A minibinder for Heliconius charithonia odorant binding protein 27a

Target sequence: MNTLWFFLFLSIALVNGRAISKVPPEYAGLILKAAAECIESTGVGADAIQKVVSATLEDSEPFKTFLYCFSSKSGYVDSNGHFIVDQMTKLIGNHKDKAKFIDTLNLCNKSEGGNTLDTMFQATVCFKENSPIHLTI

Starting binder: SLSLIEIIIIIPDLIAVFKDKKIKKKILDILEKGFSNGDEDFLEEVKEILKEPNLSKNEKEALNEIIELYKEYKSQQ

Predicted complex (target, then binder):
């Protein structure tokens, strides 16, 4: 075994390293209301909430419809299916990776699908794959 | 301890028990204020909903369970 494999391993580990940031508790009520309203309006089960929480991004119309409803009612996605950067940025406060977080949102907002749901889904997949910060509840 | 994740999974199912959409909306508005801001009027507002004349036994039980989940969550704050 040689030093080349060691450096490749270190590079992979550094790229995959991400911070975790918990959504501030003052947003708890809005998140709860958005979840309950979107279950009612879309007819999906509570397992859609579990998929959102675990970032299990299912490429299906029912899940994308729920995700759009939930993200819009929570105030994080606009009517075009793109992130509202200023609102997303409030979730992380003065985190040391704030500039990279904003850059990722702006990059992912270049996503364009065939419709609003597909645009939102592509932007969300882009964010999951590229964000320096994983948001959790 | 009771997490926010458990709250957002459990409470929507309890809300789904209610038939009247106006009552559902009122419960959700009360919960939004209570979970975010620590609304000191939460119990009084929920007691007003318990006075609704056409609530079923299951709807009253669901609302009581929501109250207990709220109390447990707030006791941890």
């Amino acid at each position: 075994m040689n030093t080349l494999w060691f450096f490749l391993f270190l590079s992979i580990a550094l790229v995959n390293g991400r911070a975790i940031s918990k959504v501030p508790p003052e947003y708890a009520g809005l998140i709860l209301k958005a979840a309950a309203e979107c279950i009612e309006s879309t007819g999906v089960g509570a397992d859609a909430i579990q998929k959102v929480v675990s970032a299990t991004l299912e490429d299906s119309e029912p899940f994308k419809t729920f995700l759009y409803c939930f993200s819009s009612k929570s105030g994080y996605v606009d009517s075009n299916g793109h992130f509202i950067v200023d609102q997303m940025t409030k979730l992380i406060g003065n985190h040391k990776d704030k500039a990279k977080f904003i850059d990722t949102l702006n990059l992912c907002n270049k996503s364009e699908g065939g419709n609003t749901l597909d645009t939102m889904f592509q932007a969300t997949v882009c964010f999951k794959e590229n964000s320096p910060i994983h948001l959790t509840i | 301890s009771l997490s926010l994740i458990e709250i957002i999974i459990i409470i929507p199912d309890l809300i789904a028990v209610f038939k009247d959409k106006k009552i559902k909306k009122k419960i959700l508005d009360i919960l939004e204020k209570g979970f975010s801001n620590g609304d000191e009027d939460f119990l009084e507002e929920v007691k007003e909903i318990l006075k609704e004349p056409n609530l079923s036994k299951n709807e009253k039980e669901a609302l009581n369970e929501i109250i207990e989940l709220y109390k447990e969550y707030k006791s941890q704050q």

Every structure and binding outcome described here was computed rather than measured.

Round 1. Pro12Ile replaced a proline in the binder's first helix that lay against target Leu32, Ala36 and Ile39. With this replacement, the complex was predicted to be more stable, and the variant became the reference, the design on which further rounds built. Ile12 met target Ala35, Ala36 and Ile39, although binder Ile7 and Ile8 lost contacts. Isoleucine probably suited this nonpolar patch while restoring the helical backbone hydrogen bond that proline cannot donate.

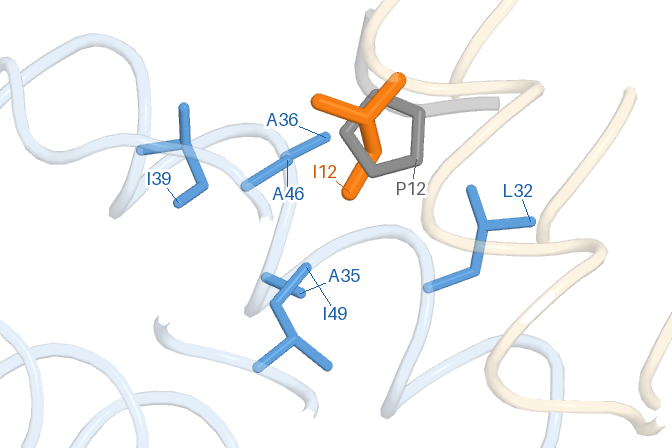
Pro12Ile beside target Leu32, Ala35, Ala36 and Ile39, with the old side chain gray, the new one orange and target residues blue. In every panel, a dashed line is a polar contact in that particular model; some don't hold up in repeat predictions, and the text doesn't count them.

Round 2. Lys47Glu reversed a charge in the binder's third helix, at a position with no lasting target contact. The variant was predicted to bind about as well as the reference and was not kept. Glu47 did not engage the target either, which likely explained the indifference.

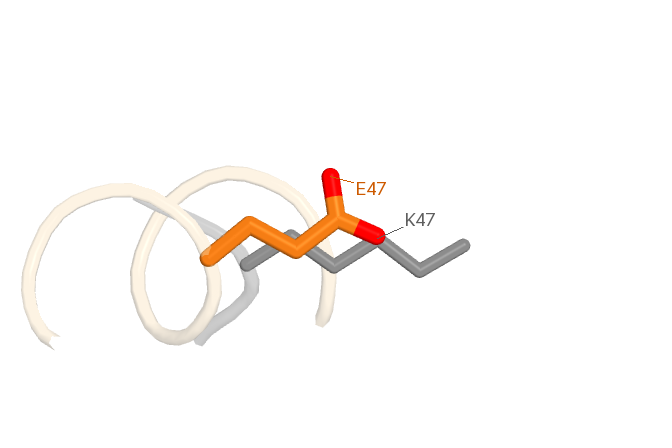
Lys47Glu, with no target residue near enough to be drawn.

Round 3. Leu4Met+Ile9Val changed the first helix, where Leu4 had touched target Ala28 and Ile137, and Ile9 target Ala46, Ile49 and Gln50. Built into the reference, the pair loosened predicted binding and was dropped. Met4 kept the same partners, but Val9 lost Gln50, and binder Ile11 came away from target Leu32. Thinner packing may have been the cost, though neither replacement was tested alone.

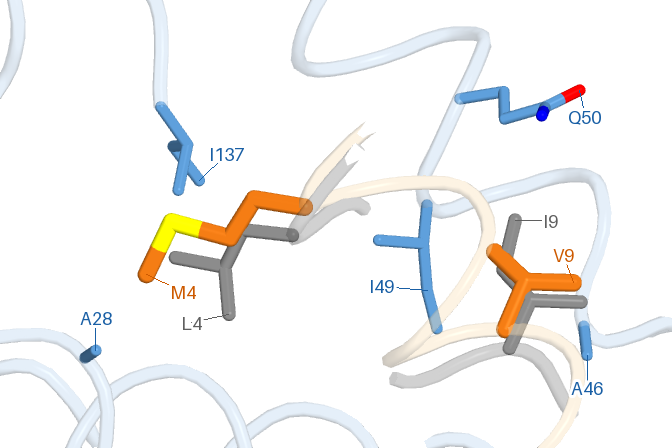
Leu4Met+Ile9Val with target Ala28, Ala46, Ile49, Gln50 and Ile137.

Round 4. Ile5Leu+Asp13Glu altered the same helix, where Ile5 had rested on target Gln50, Val53 and Ile137, and Asp13 had grazed target Ala46. With both, the binder was expected to bind more tightly, and it became the reference. Leu5 added target Ile49, which binder Ile9 gave up, while Glu13 stayed marginal and binder Leu28 gained target Lys33. Leucine's shape may have fitted better, but its share could not be separated from glutamate's.

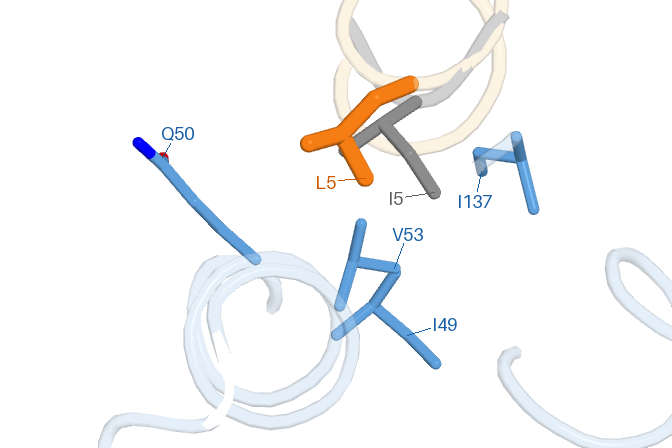
Ile5Leu among target Ile49, Gln50, Val53 and Ile137.

Round 5. Ile9Met lengthened a first-helix side chain that by now only brushed target Ala46 and Gln50. This form was modelled to grip the target about as tightly, so the reference stood. Met9 settled against target Asp47 and Gln50, while binder Leu28 lost target Lys33. The changes may have offset each other, or simply mattered little.

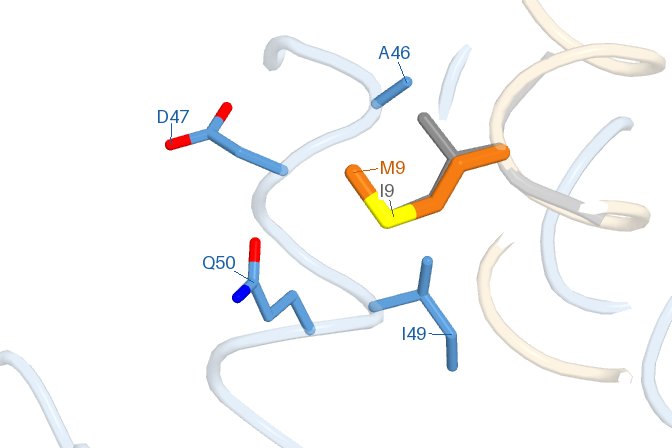
Ile9Met near target Ala46, Asp47, Ile49 and Gln50.

Round 6. Leu31Val shortened a residue in the binder's second helix that leaned on target Leu32. Once the binder acquired it, the predicted complex was far less stable, and leucine stayed. Val31 still reached Leu32 and binder Ile8 gained target Ile49, but binder Leu28 and Phe35 lost target Lys33 and Ala28, respectively. Valine, branched near the backbone and a poorer helix former, may have changed how this helix sat.

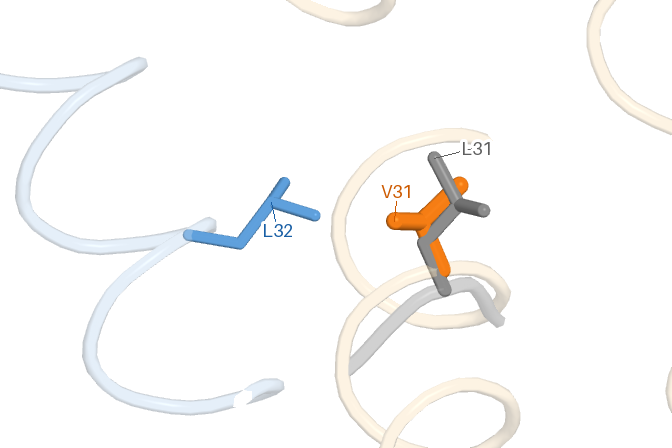
Leu31Val at target Leu32, with the old binder laid onto the new pose.

Round 7. Glu13Lys reversed the charge of a first-helix residue that just grazed target Ala46. The variant was predicted to bind far worse and was discarded. It could not be placed reliably on the target. So light a contact did not explain the loss, although a charge effect on the binder's fold or its docking was possible.

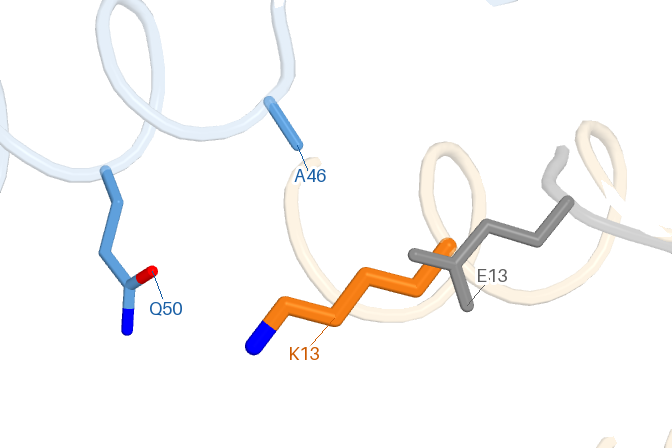
Glu13Lys near target Ala46 and Gln50.

Round 8. Ile8Thr+Ile12Ser put small polar groups into the first helix, where Ile8 had covered target Leu32, and Ile12 target Ala35, Ala36 and Ile39. Introduced into the reference, they greatly loosened computed binding and were rejected. No dependable arrangement of the complex emerged. The pair probably removed too much hydrophobic surface, and hydroxyl groups are costly to bury without partners.

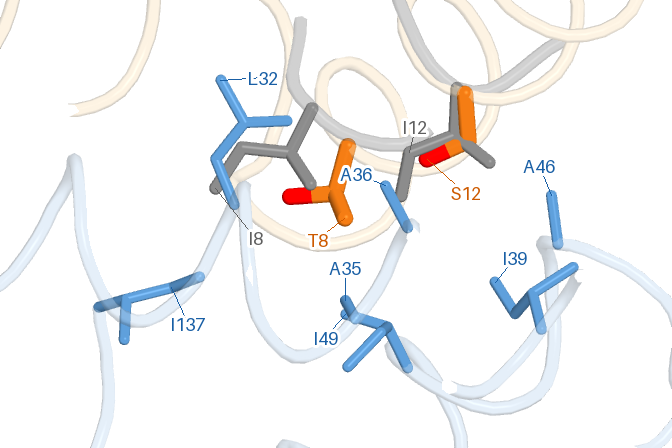
Ile8Thr+Ile12Ser laid onto the earlier design's pose, facing target Leu32, Ala35, Ala36 and Ile39.

Round 9. Ile11Leu moved the branch point of a first-helix side chain resting on target Leu32. With it, the binder was expected to bind much less tightly, and isoleucine was retained. Leu11 hardly reached Leu32, binder Phe35 lost that residue, and binder Leu5 lost target Ile49 and Gln50. Shape seemed to matter here even when size and hydrophobicity were conserved.

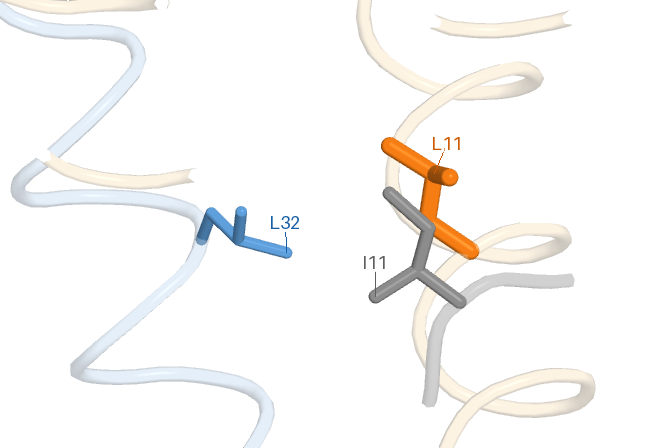
Ile11Leu beside target Leu32.

Round 10. Ile8Met+Lys25Gln changed first-helix Ile8, which touched target Leu32, and second-helix Lys25, which had no consistent target partner. This form was predicted to grip more tightly and became the reference. Met8 spread across target Ala28, Ile31, Leu32 and Ile137, and Gln25 hydrogen-bonded to target Glu37, though binder Leu28 lost target Lys33. Flexible methionine plausibly filled the nonpolar surface more fully, but either replacement could have contributed.

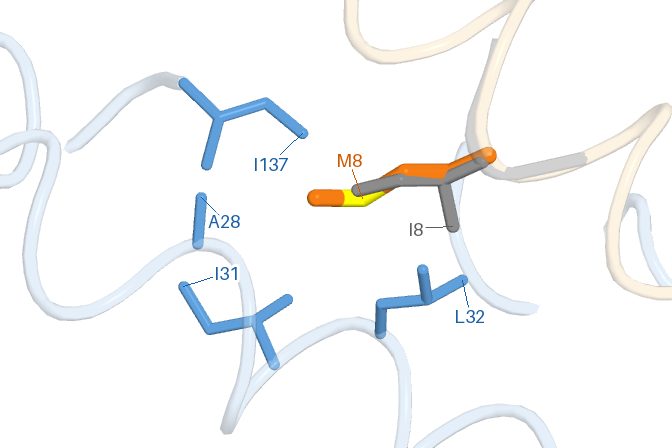
Ile8Met among target Ala28, Ile31, Leu32 and Ile137.

Round 11. Ile12Trp+Glu32Trp brought large rings to both contacting helices. Binder Ile12 had by then nestled among target Leu32, Ala35, Ala36, Ile39, Ala46 and Ile49, while binder Glu32 touched target Gly29 and formed a salt bridge with target Lys33. Given both replacements, the complex was computed to be far less stable, and neither was kept. The binder's position became uncertain. Crowding at position 12, loss of the salt bridge, or both could have been responsible.

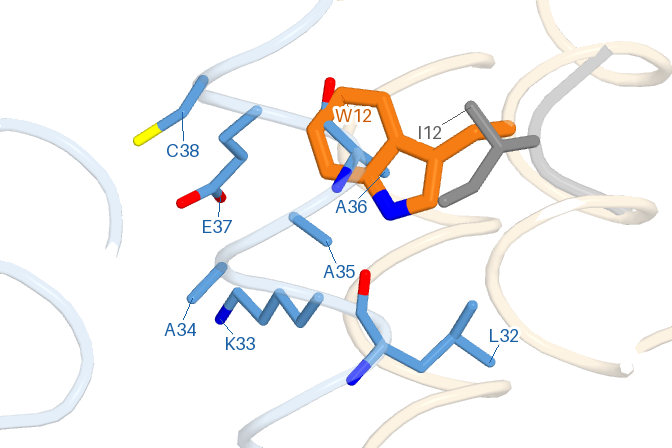
Ile12Trp laid onto the earlier design's pose, beside target Leu32 through Cys38.

Round 12. Leu5Asn+Ile12Met replaced binder Leu5, which lay on target Ile49, Gln50 and Ile137, and binder Ile12 in the same nonpolar patch as before. For this variant, predicted binding was far worse, leaving the reference unchanged. Asn5 touched only target Val53, Met12 lost target Leu32 and Ala46, and binder Met8 lost target Ala28. Asparagine's polarity and a poorer fit of methionine were both plausible causes.

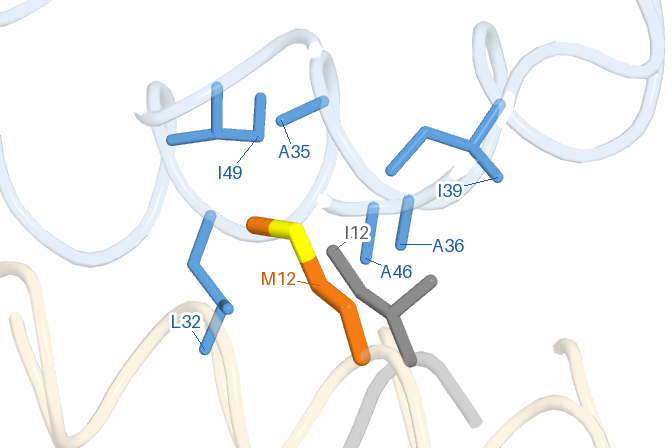
Ile12Met with target Leu32, Ala35, Ala36, Ile39, Ala46 and Ile49.

Round 13. Leu4Ile+Phe35Val changed first-helix Leu4, against target Ile137, and second-helix Phe35, over target Ala28 and Leu32. Engineered into the reference, the pair sharply weakened modelled binding and was set aside. Ile4 only skimmed target Lys22 and Ile137, Val35 traded Leu32 for target Gly29, and binder Leu5 and Met8 lost contacts. Despite some gains elsewhere, the replacements together probably loosened the hydrophobic centre of the interface.

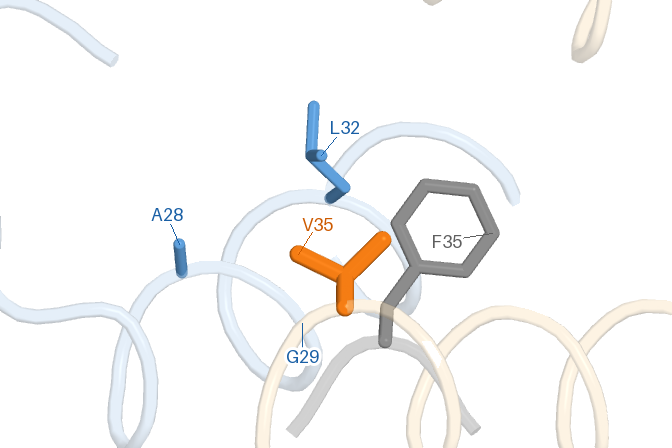
Phe35Val beside target Ala28, Gly29 and Leu32.

Round 14. Gln25Arg+Ser36His altered hydrogen-bonding residues of the second helix: Gln25 had bonded to target Glu37, and Ser36 to the backbone of target Glu26 and Gly29. With these, the binder was expected to bind less tightly, and they were not carried forward. Arg25 found no steady partner, and His36 kept only the Glu26 bond. Those losses may have outweighed new packing by binder Leu28 and Phe35.

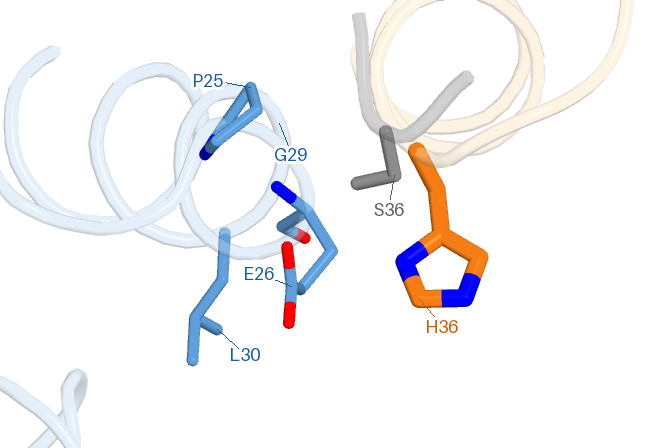
Ser36His near target Pro25, Glu26, Gly29 and Leu30.

Round 15. Gln25Asp placed an acid where the binder had hydrogen-bonded to target Glu37. This form was predicted to hold the target about as tightly, and glutamine stayed. Asp25 lost the bond and sat near the like charge of Glu37, suggesting that the position was tolerant and its hydrogen bond dispensable.

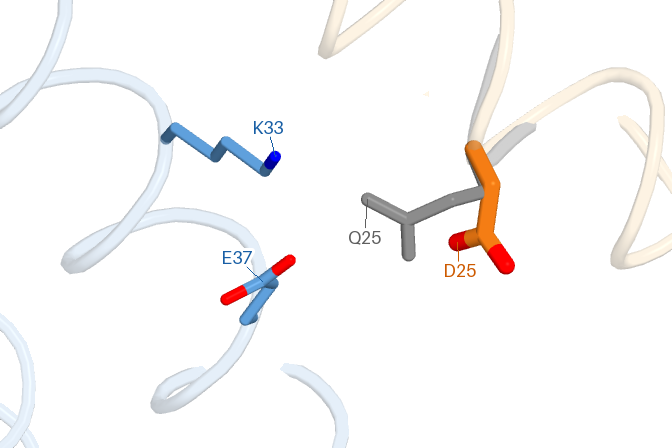
Gln25Asp near target Lys33 and Glu37.

Round 16. Leu5Trp enlarged the first-helix residue lying on target Ile49, Gln50 and Ile137. With tryptophan there, the modelled complex was less stable, and leucine was kept. Trp5 exchanged Ile49 for target Val53, while binder Met8, Ile11 and Ile12 lost target Ala28, Leu32 and Ala46, respectively. The bulky ring probably nudged the helix out of its seat.

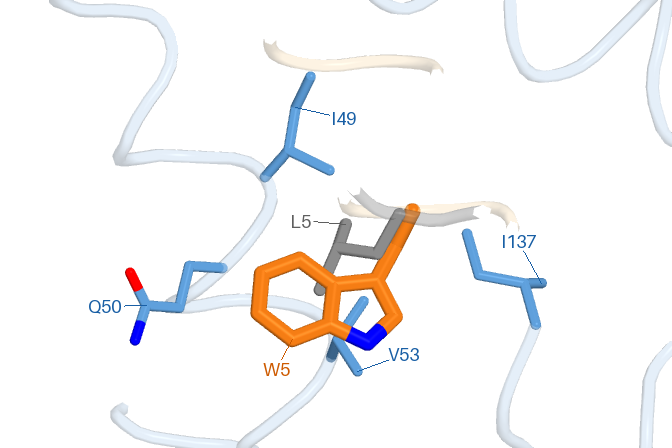
Leu5Trp among target Ile49, Gln50, Val53 and Ile137.

The best design was the reference from round 10. It carried Ile5Leu+Ile8Met+Pro12Ile+Asp13Glu+Lys25Gln and was predicted to bind far better than the starting binder, through a confidently modelled interface.

Final binder: SLSLLEIMIIIIELIAVFKDKKIKQKILDILEKGFSNGDEDFLEEVKEILKEPNLSKNEKEALNEIIELYKEYKSQQ

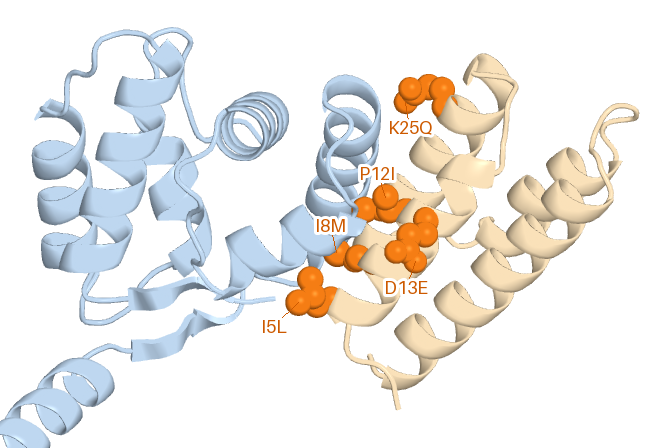
The final complex, with the target pale blue, the binder pale orange and side chains that differ from the start as orange spheres.

Overall, the predictions favored a closely fitted hydrophobic face around target Leu32, built from binder Met8, Ile11, Ile12, Leu31 and Phe35, with binder Leu4 and Leu5 extending it to target Ile137. They also favored an acid over lysine at binder position 13. At the rim, the best design kept a small Ser36 against the target backbone, and salt bridges from binder Lys24 to target Glu40 and from binder Asp29 and Glu32 to target Lys33, though none of these was tested alone. Binder positions 9, 25 and 47 tolerated methionine, aspartate and glutamate, respectively. The predictions argued against Leu5Trp, Glu13Lys and even the conservative Ile11Leu and Leu31Val. Paired replacements suggested, less certainly, avoiding polar side chains at binder positions 5, 8 and 12, larger ones at 12, and loss of the ring at 35.